# Nanobody variants against a Halobacterial output domain-containing protein

The target is a Halobacterial output domain-containing protein from Actinomycetes.

Target sequence: MIPPTWTAVHRDDDNELLGYLAPTADDGPHVVPTTVFGYHLADPSHVSDAVEVLESTGLSYLADRWELTIDSHPEPITVQIVEASPGYVTVQSIDYGYAGGYGTCFTLETPTDDCLQRR

Starting nanobody: EVQLVESGGGLVQPGGSLTLSCAASGSTGNIIIMAWYRQAPGKKRELVAGIISKGVLLYMDSVKGRFTISRDNAKNSVYLQMNSLRAEDTAVYYCTADQSTPDGRGWIDYWGQGTLVTVSS

Computed backbone of the complex, before any changes:
């Protein structure tokens, strides 16, 4: 579940959610731009710079290939995102080397942790 | 230099509504973001809502669907319509403006003095 203190960033024209601004531990103006599932897109920065990252990135990362690490498999699994919701993201294996099989789905709670990495 | 003047705070019952206003004056060119922050006693300051000149809206997730930010360019003003108010919305609300420096490489942040919103039965 995305924390209620994170700030959602929407495009005004179509109200499309671009991602979030996560507050930092300090009380300064710095925030972290994140994907719609809470993955950090850049280092902490001024609000205006973080919004610029979200605007320029759009939702392009949804079409990327990602790597999923699970305890039961020694190598990262190549996955694609197939669904993103406020509480979870579903990824699907596109990795012929994964013994669990091509097309296996994994559901991750948001914000996602180190187990999901952008390639 | 930019001056920000907030108004519209006050005491309201739970479920009630308030509209906060912020008027900007002075050298207002290159203001990219106007926003509302809030801070309750003993809590960290929170970015509540913002409006960006490029057509982007910011909302803290807990206020989405209850609060609406809007802009009146003719009056150099932004408004925060707060509906369905709850006790946890009690805070001092600050209007802010983020102005790009002339070289486009930095920011100048302006803050109003704050307006108190109290939600109490």
């Amino acid at each position: 579940m995305i924390p209620p203190t994170w700030t959602a960033v929407h495009r005004d024209d179509d109200n499309e959610l671009l991602g979030y601004l996560a507050p930092t531990a300090d009380d300064g103006p710095h925030v972290v731009p994140t994907t719609v599932f809470g993955y950090h897109l850049a280092d902490p920065s001024h609000v205006s710079d973080a919004v610029e990252v979200l605007e320029s990135t759009g939702l392009s990362y949804l079409a990327d290939r990602w790597e999923l690490t699970i305890d039961s498999h020694p190598e990262p699994i190549t996955v694609q995102i197939v669904e993103a919701s406020p509480g979870y993201v579903t990824v699907q294996s596109i990795d012929y080397g994964y013994a669990g099989g091509y097309g296996t789905c994994f559901t991750l709670e948001t914000p996602t942790d180190d187990c999901l990495q952008r390639r | 230099e930019v001056q920000l003047v907030e108004s519209g705070g006050g005491l309201v019952q739970p479920g009630g509504s308030l509209t906060l206003s912020c008027a900007a004056s002075g050298s207002t060119g290159n203001i990219i973001i106007m926003a509302w922050y809030r801070q309750a006693p003993g809590k960290k300051r929170e970015l509540v809502a913002g409006i960006i000149s490029k057509g982007v809206l910011l909302y803290m997730d807990s206020v989405k669907g209850r609060f609406t930010i809007s802009r009146d360019n003719a009056k150099n003003s932004v408004y925060l319509q707060m509906n369905s108010l709850r006790a946890e919305d009690t805070a001092v609300y600050y209007c802010t403006a983020d102005q790009s420096t002339p070289d486009g490489r930095g920011w100048i942040d302006y803050w109003g003095q704050g307006t108190l919103v109290t939600v109490s039965s």

All structures and binding effects here are computed predictions, not laboratory measurements. Numbering is sequential along each chain and follows no antibody scheme.

The nanobody's CDR2 runs beside a target strand, with L57 and Y59 forming backbone hydrogen bonds to target H10 and A8. Framework D61 and S62 extend this pairing to target P4. Binder I33, I52 and V56 lean against a target helix, while CDR3 residues D98, W107 and D109 gather around target H46.

## Trial 1: V56T

In CDR2, V56 rests against target E55. With threonine, predicted affinity rises sharply, and V56T becomes the running best. T56 keeps the contact and hydrogen-bonds to E55, which also gains a salt bridge from binder K54, though binder G55 loses its backbone bond to target D12. A hydroxyl probably suits the neighbouring carboxylate better than a methyl does.

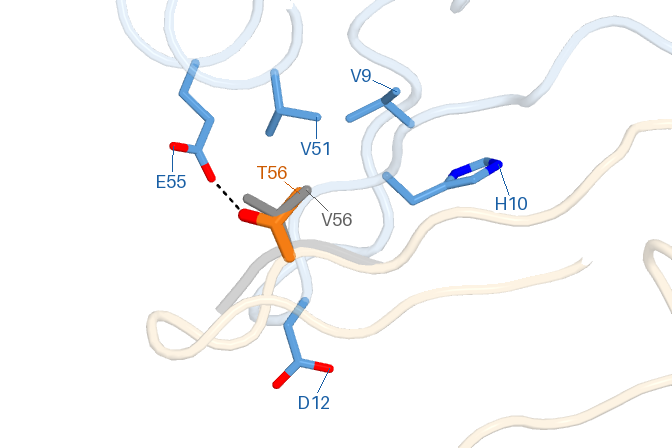
V56T beside target V51 and E55, with the old side chain gray, the new one orange and target residues blue. Throughout, dashed lines are the polar contacts of just the one model drawn; the discussion ignores those that don't recur across predictions.

## Trial 2: T56A

Alanine replaces the threonine that touches and hydrogen-bonds to target E55. The variant is predicted to bind worse than the running best. A56 still reaches E55, bonding through its backbone, but binder K54 loses its salt bridge there. This again suggests that the hydroxyl is useful.

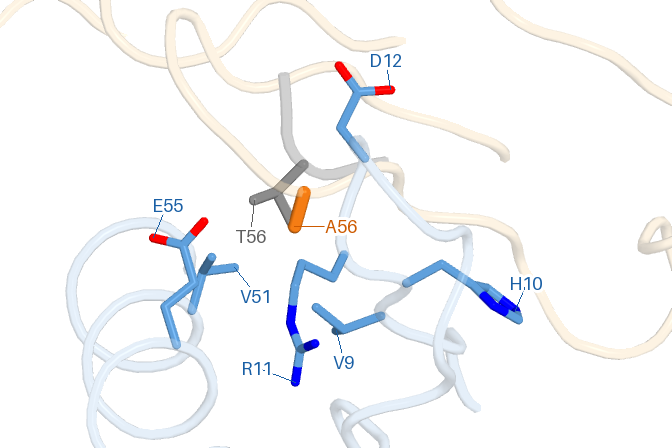
T56A near target D12, V51 and E55.

## Trial 3: N30D

N30 in CDR1 has no lasting contact with the target. Aspartate leaves predicted binding essentially unchanged, and the mutation is not kept. D30 also finds no partner, so the added charge probably lies too far away to matter.

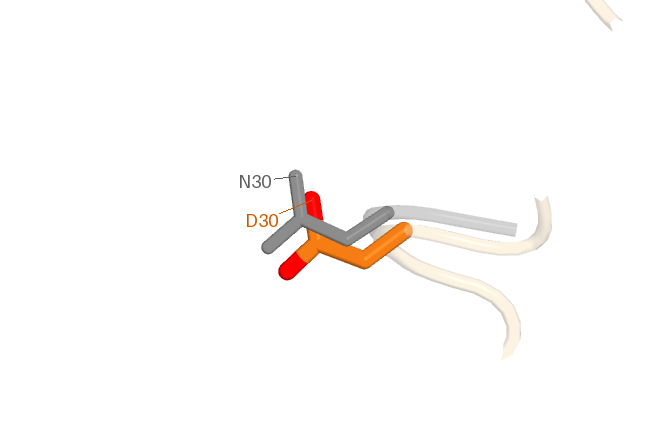
N30D, with no target residue close enough to draw.

## Trial 4: L57I

CDR2 residue L57 pairs its backbone with that of target H10. Isoleucine is predicted to diminish binding greatly. The variant cannot be placed reliably on the target, leaving no contacts to interpret. Branching closer to the backbone may disturb the local fit.

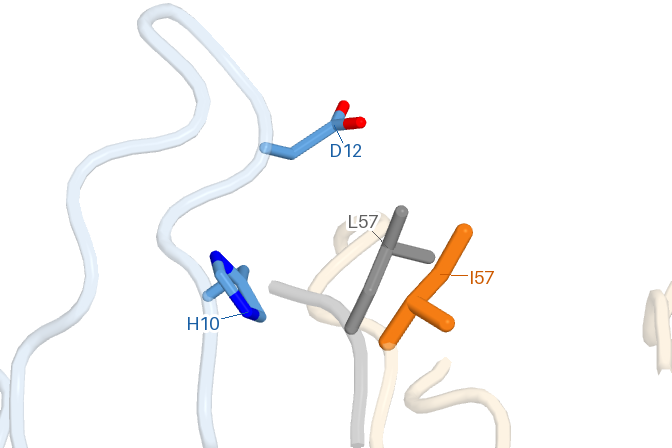
L57I beside target H10 and D12.

## Trial 5: L58Y

L58, also in CDR2, nestles among target V9, L21 and V51. Tyrosine makes a far poorer predicted binder, with no dependable bound arrangement. This nonpolar patch between strands and helix probably cannot accommodate a large ring with a polar tip.

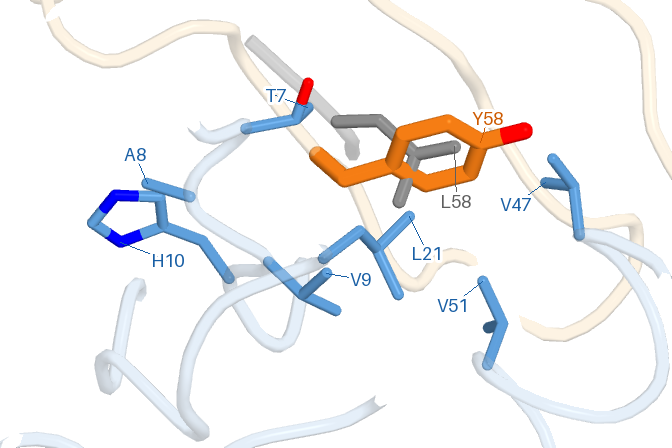
L58Y among target V9, L21, V47 and V51.

## Trial 6: G55Y

G55 in CDR2 only grazes target D12. With tyrosine, the modelled interaction gets much weaker, and the nanobody's placement becomes uncertain. The loop may need glycine's backbone freedom, or it may lack room for a ring.

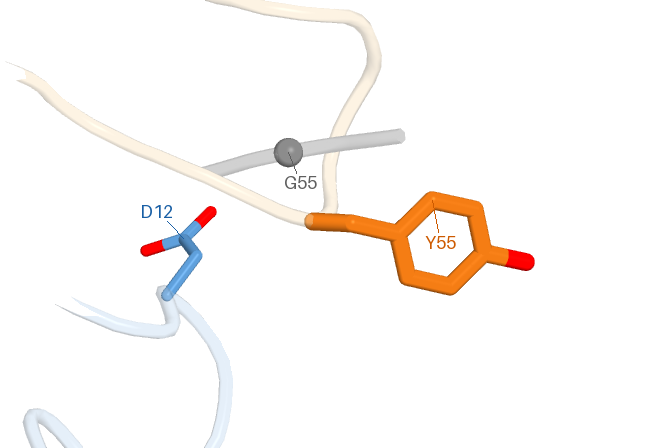
G55Y next to target D12.

## Trial 7: I33S

I33 in CDR1 lies against V47 and S48 of the target helix. With serine, predicted affinity falls. S33 hydrogen-bonds to S48 but leaves V47, and binder L47 loses its hold on target T7 and V47. The new bond seems a poor exchange for nonpolar contact.

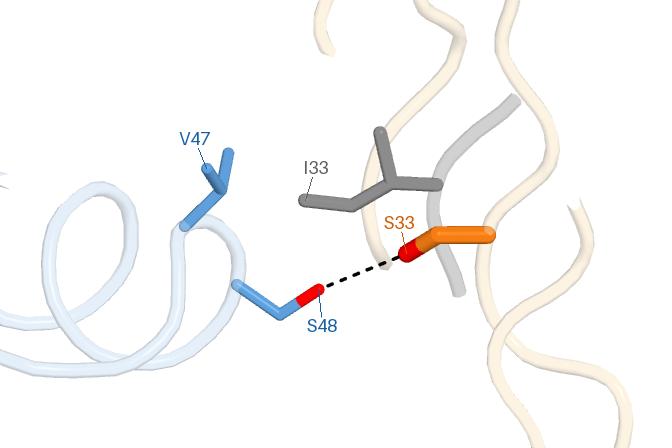
I33S beside target V47 and S48.

## Trial 8: I33T

The same isoleucine, touching target V47 and S48, now becomes threonine. This variant is predicted to bind much worse than the running best. T33 also trades V47 for a hydrogen bond to S48, and backbone bonds to target T7 and H10 disappear. Polarity again looks unhelpful, though the contacts do not clearly explain the larger drop.

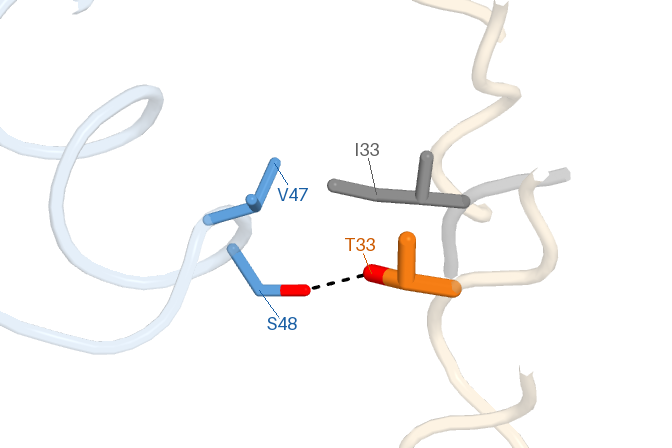
I33T beside target V47 and S48.

## Trial 9: I33L

Leucine next replaces I33 over target V47 and S48. The mutation is predicted to boost binding, making I33L/V56T the running best. L33 touches only V47, while binder K54 and T56 gain polar contacts with target D12. Leucine plausibly preserves the nonpolar contact with a more comfortable shape. The backbone bonds to target T7 and H10 vanish here too, so their loss alone cannot explain the threonine result.

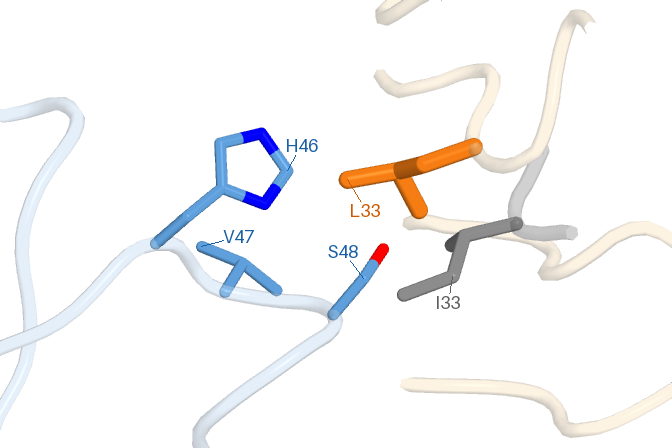
I33L near target H46, V47 and S48.

## Trial 10: D98S

D98 in CDR3 sits against target H46 and hydrogen-bonds to it. With serine, predicted affinity holds about level, and D98 stays. S98 retains the hydrogen bond, suggesting that a short polar side chain suffices without a negative charge.

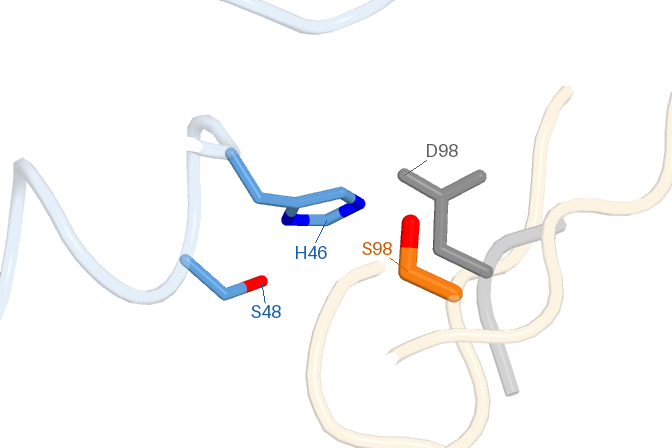
D98S beside target H46 and S48.

## Trial 11: L58P

In the running best, L58 contacts target T7 and V51. Proline makes predicted affinity fall steeply, and no trustworthy complex emerges. Its ring probably distorts the pairing strand and cannot fill the space that leucine occupies.

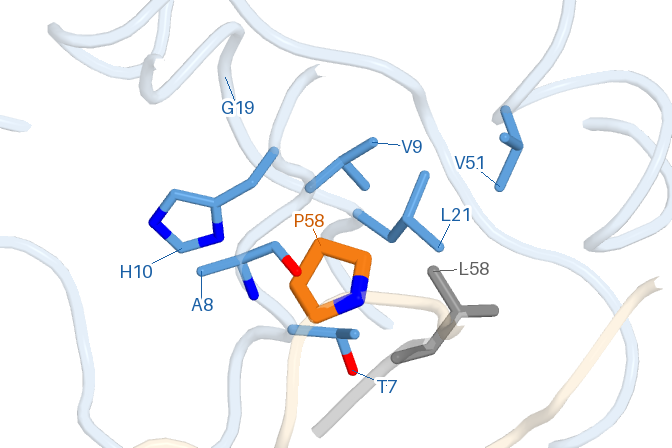
L58P laid onto the earlier design's pose, near target T7, V9, L21 and V51.

## Trial 12: W107S

W107 in CDR3 spreads across target H46, S48 and D49, hydrogen-bonding to the last. Serine gives a poorer predicted binder. S107 still bonds to D49 but loses the broad surface contact, which suggests that the ring's coverage matters beyond its hydrogen bond.

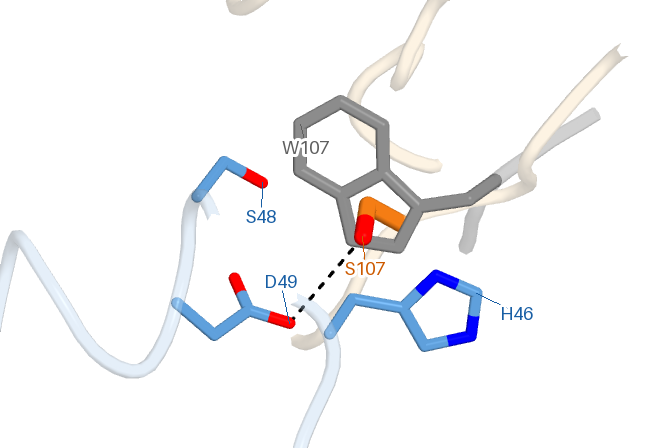
W107S near target H46, S48 and D49.

## Trial 13: D98R

Arginine replaces the aspartate that touches and bonds to target H46. The modelled interaction gets far weaker. R98 hydrogen-bonds to target H46 and S48 and forms a salt bridge with D49, but binder W107 loses contact with H46. The long, positive side chain may crowd its neighbour, costing more than the new bonds return.

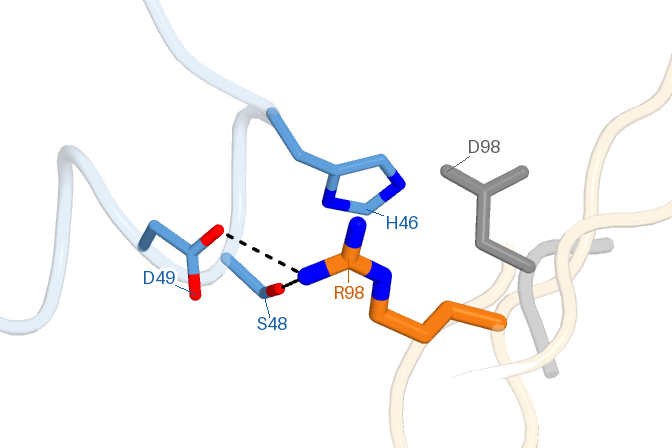
D98R among target H46, S48 and D49.

## Trial 14: W107L

Leucine takes the place of the tryptophan covering target H46, S48 and D49. This is predicted to diminish binding. L107 reaches only H46, and binder D98 loses its contacts with that histidine. Together with W107S, this implies that neither a small polar group nor an aliphatic one substitutes for the broad indole ring.

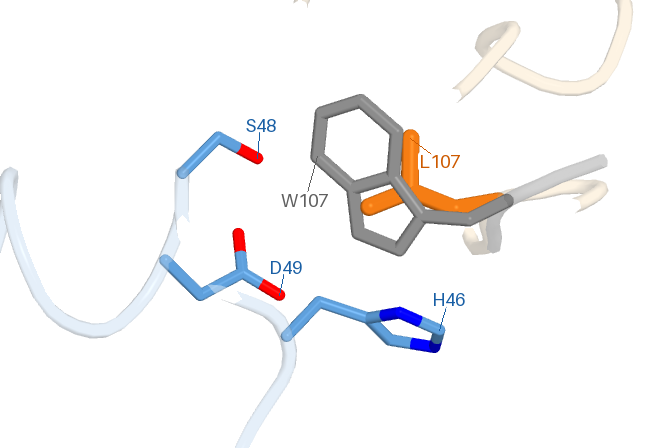
W107L near target H46, S48 and D49.

## Trial 15: Y59I

Y59 in CDR2 meets target A8 backbone to backbone. Isoleucine yields a far better predicted binder, and I33L/V56T/Y59I becomes the running best. I59 keeps the pairing, while binder L47 regains target T7 and binder T56 again rests on target E55. Isoleucine's preference for strand geometry may steady this segment, but its own unchanged contact does not explain the gain.

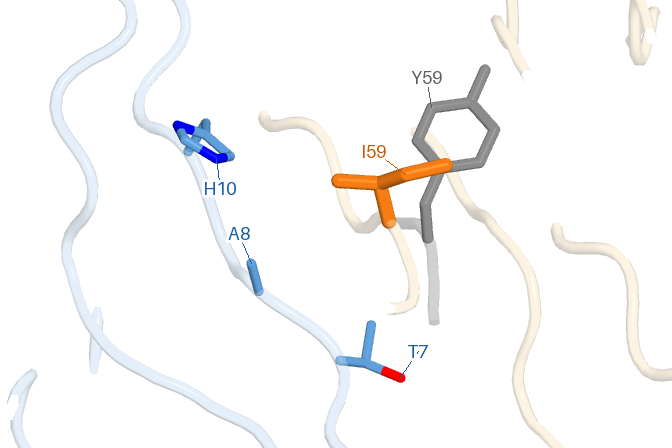
Y59I alongside target T7, A8 and H10.

## Trial 16: L33Y

L33 in CDR1 leans on target V47. With tyrosine, the nanobody is predicted to bind far worse. Y33 touches target H46 as well as V47, but the binder shifts, losing framework hydrogen bonds to target A25 and T7. The ring is probably too bulky for the original arrangement.

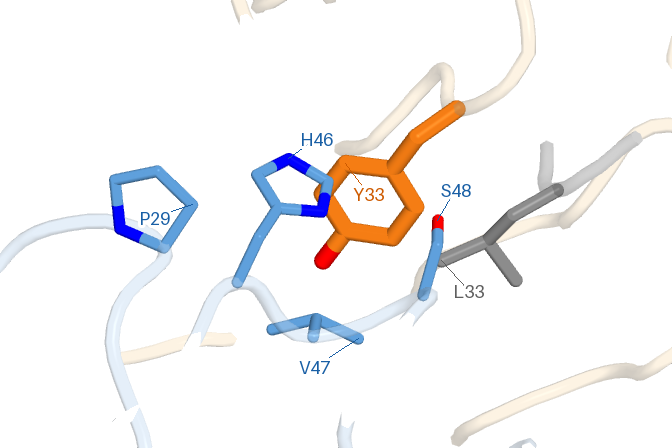
L33Y near target P29, H46, V47 and S48.

## The final design and the target's preferences

The best design overall is I33L/V56T/Y59I, which is predicted to bind far better than the starting nanobody.

Final sequence: EVQLVESGGGLVQPGGSLTLSCAASGSTGNIILMAWYRQAPGKKRELVAGIISKGTLLIMDSVKGRFTISRDNAKNSVYLQMNSLRAEDTAVYYCTADQSTPDGRGWIDYWGQGTLVTVSS

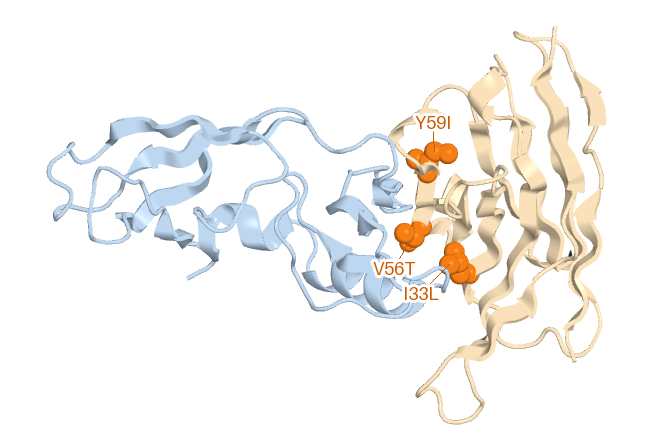
The whole final complex, with the target pale blue, the binder pale orange and the side chains of I33L/V56T/Y59I as orange spheres.

The predictions favor a binder whose backbone, from L57 to S62, pairs with the target between P4 and H10. Along this stretch they prefer isoleucine to tyrosine at 59, leucine at 57, and leucine at 58 to fill the patch formed by target V9, L21 and V51. Glycine is preferred to tyrosine at 55.

Against the target helix, they favor a medium-sized aliphatic residue at 33 for target V47, and threonine at 56 for target E55. Near target H46, they favor tryptophan at 107 and a short polar residue, aspartate or serine, at 98.

They argue against small polar residues or tyrosine at 33, isoleucine at 57, tyrosine or proline at 58, arginine at 98, and smaller replacements at 107. Added polar bonds appear to help only where the surrounding fit is preserved.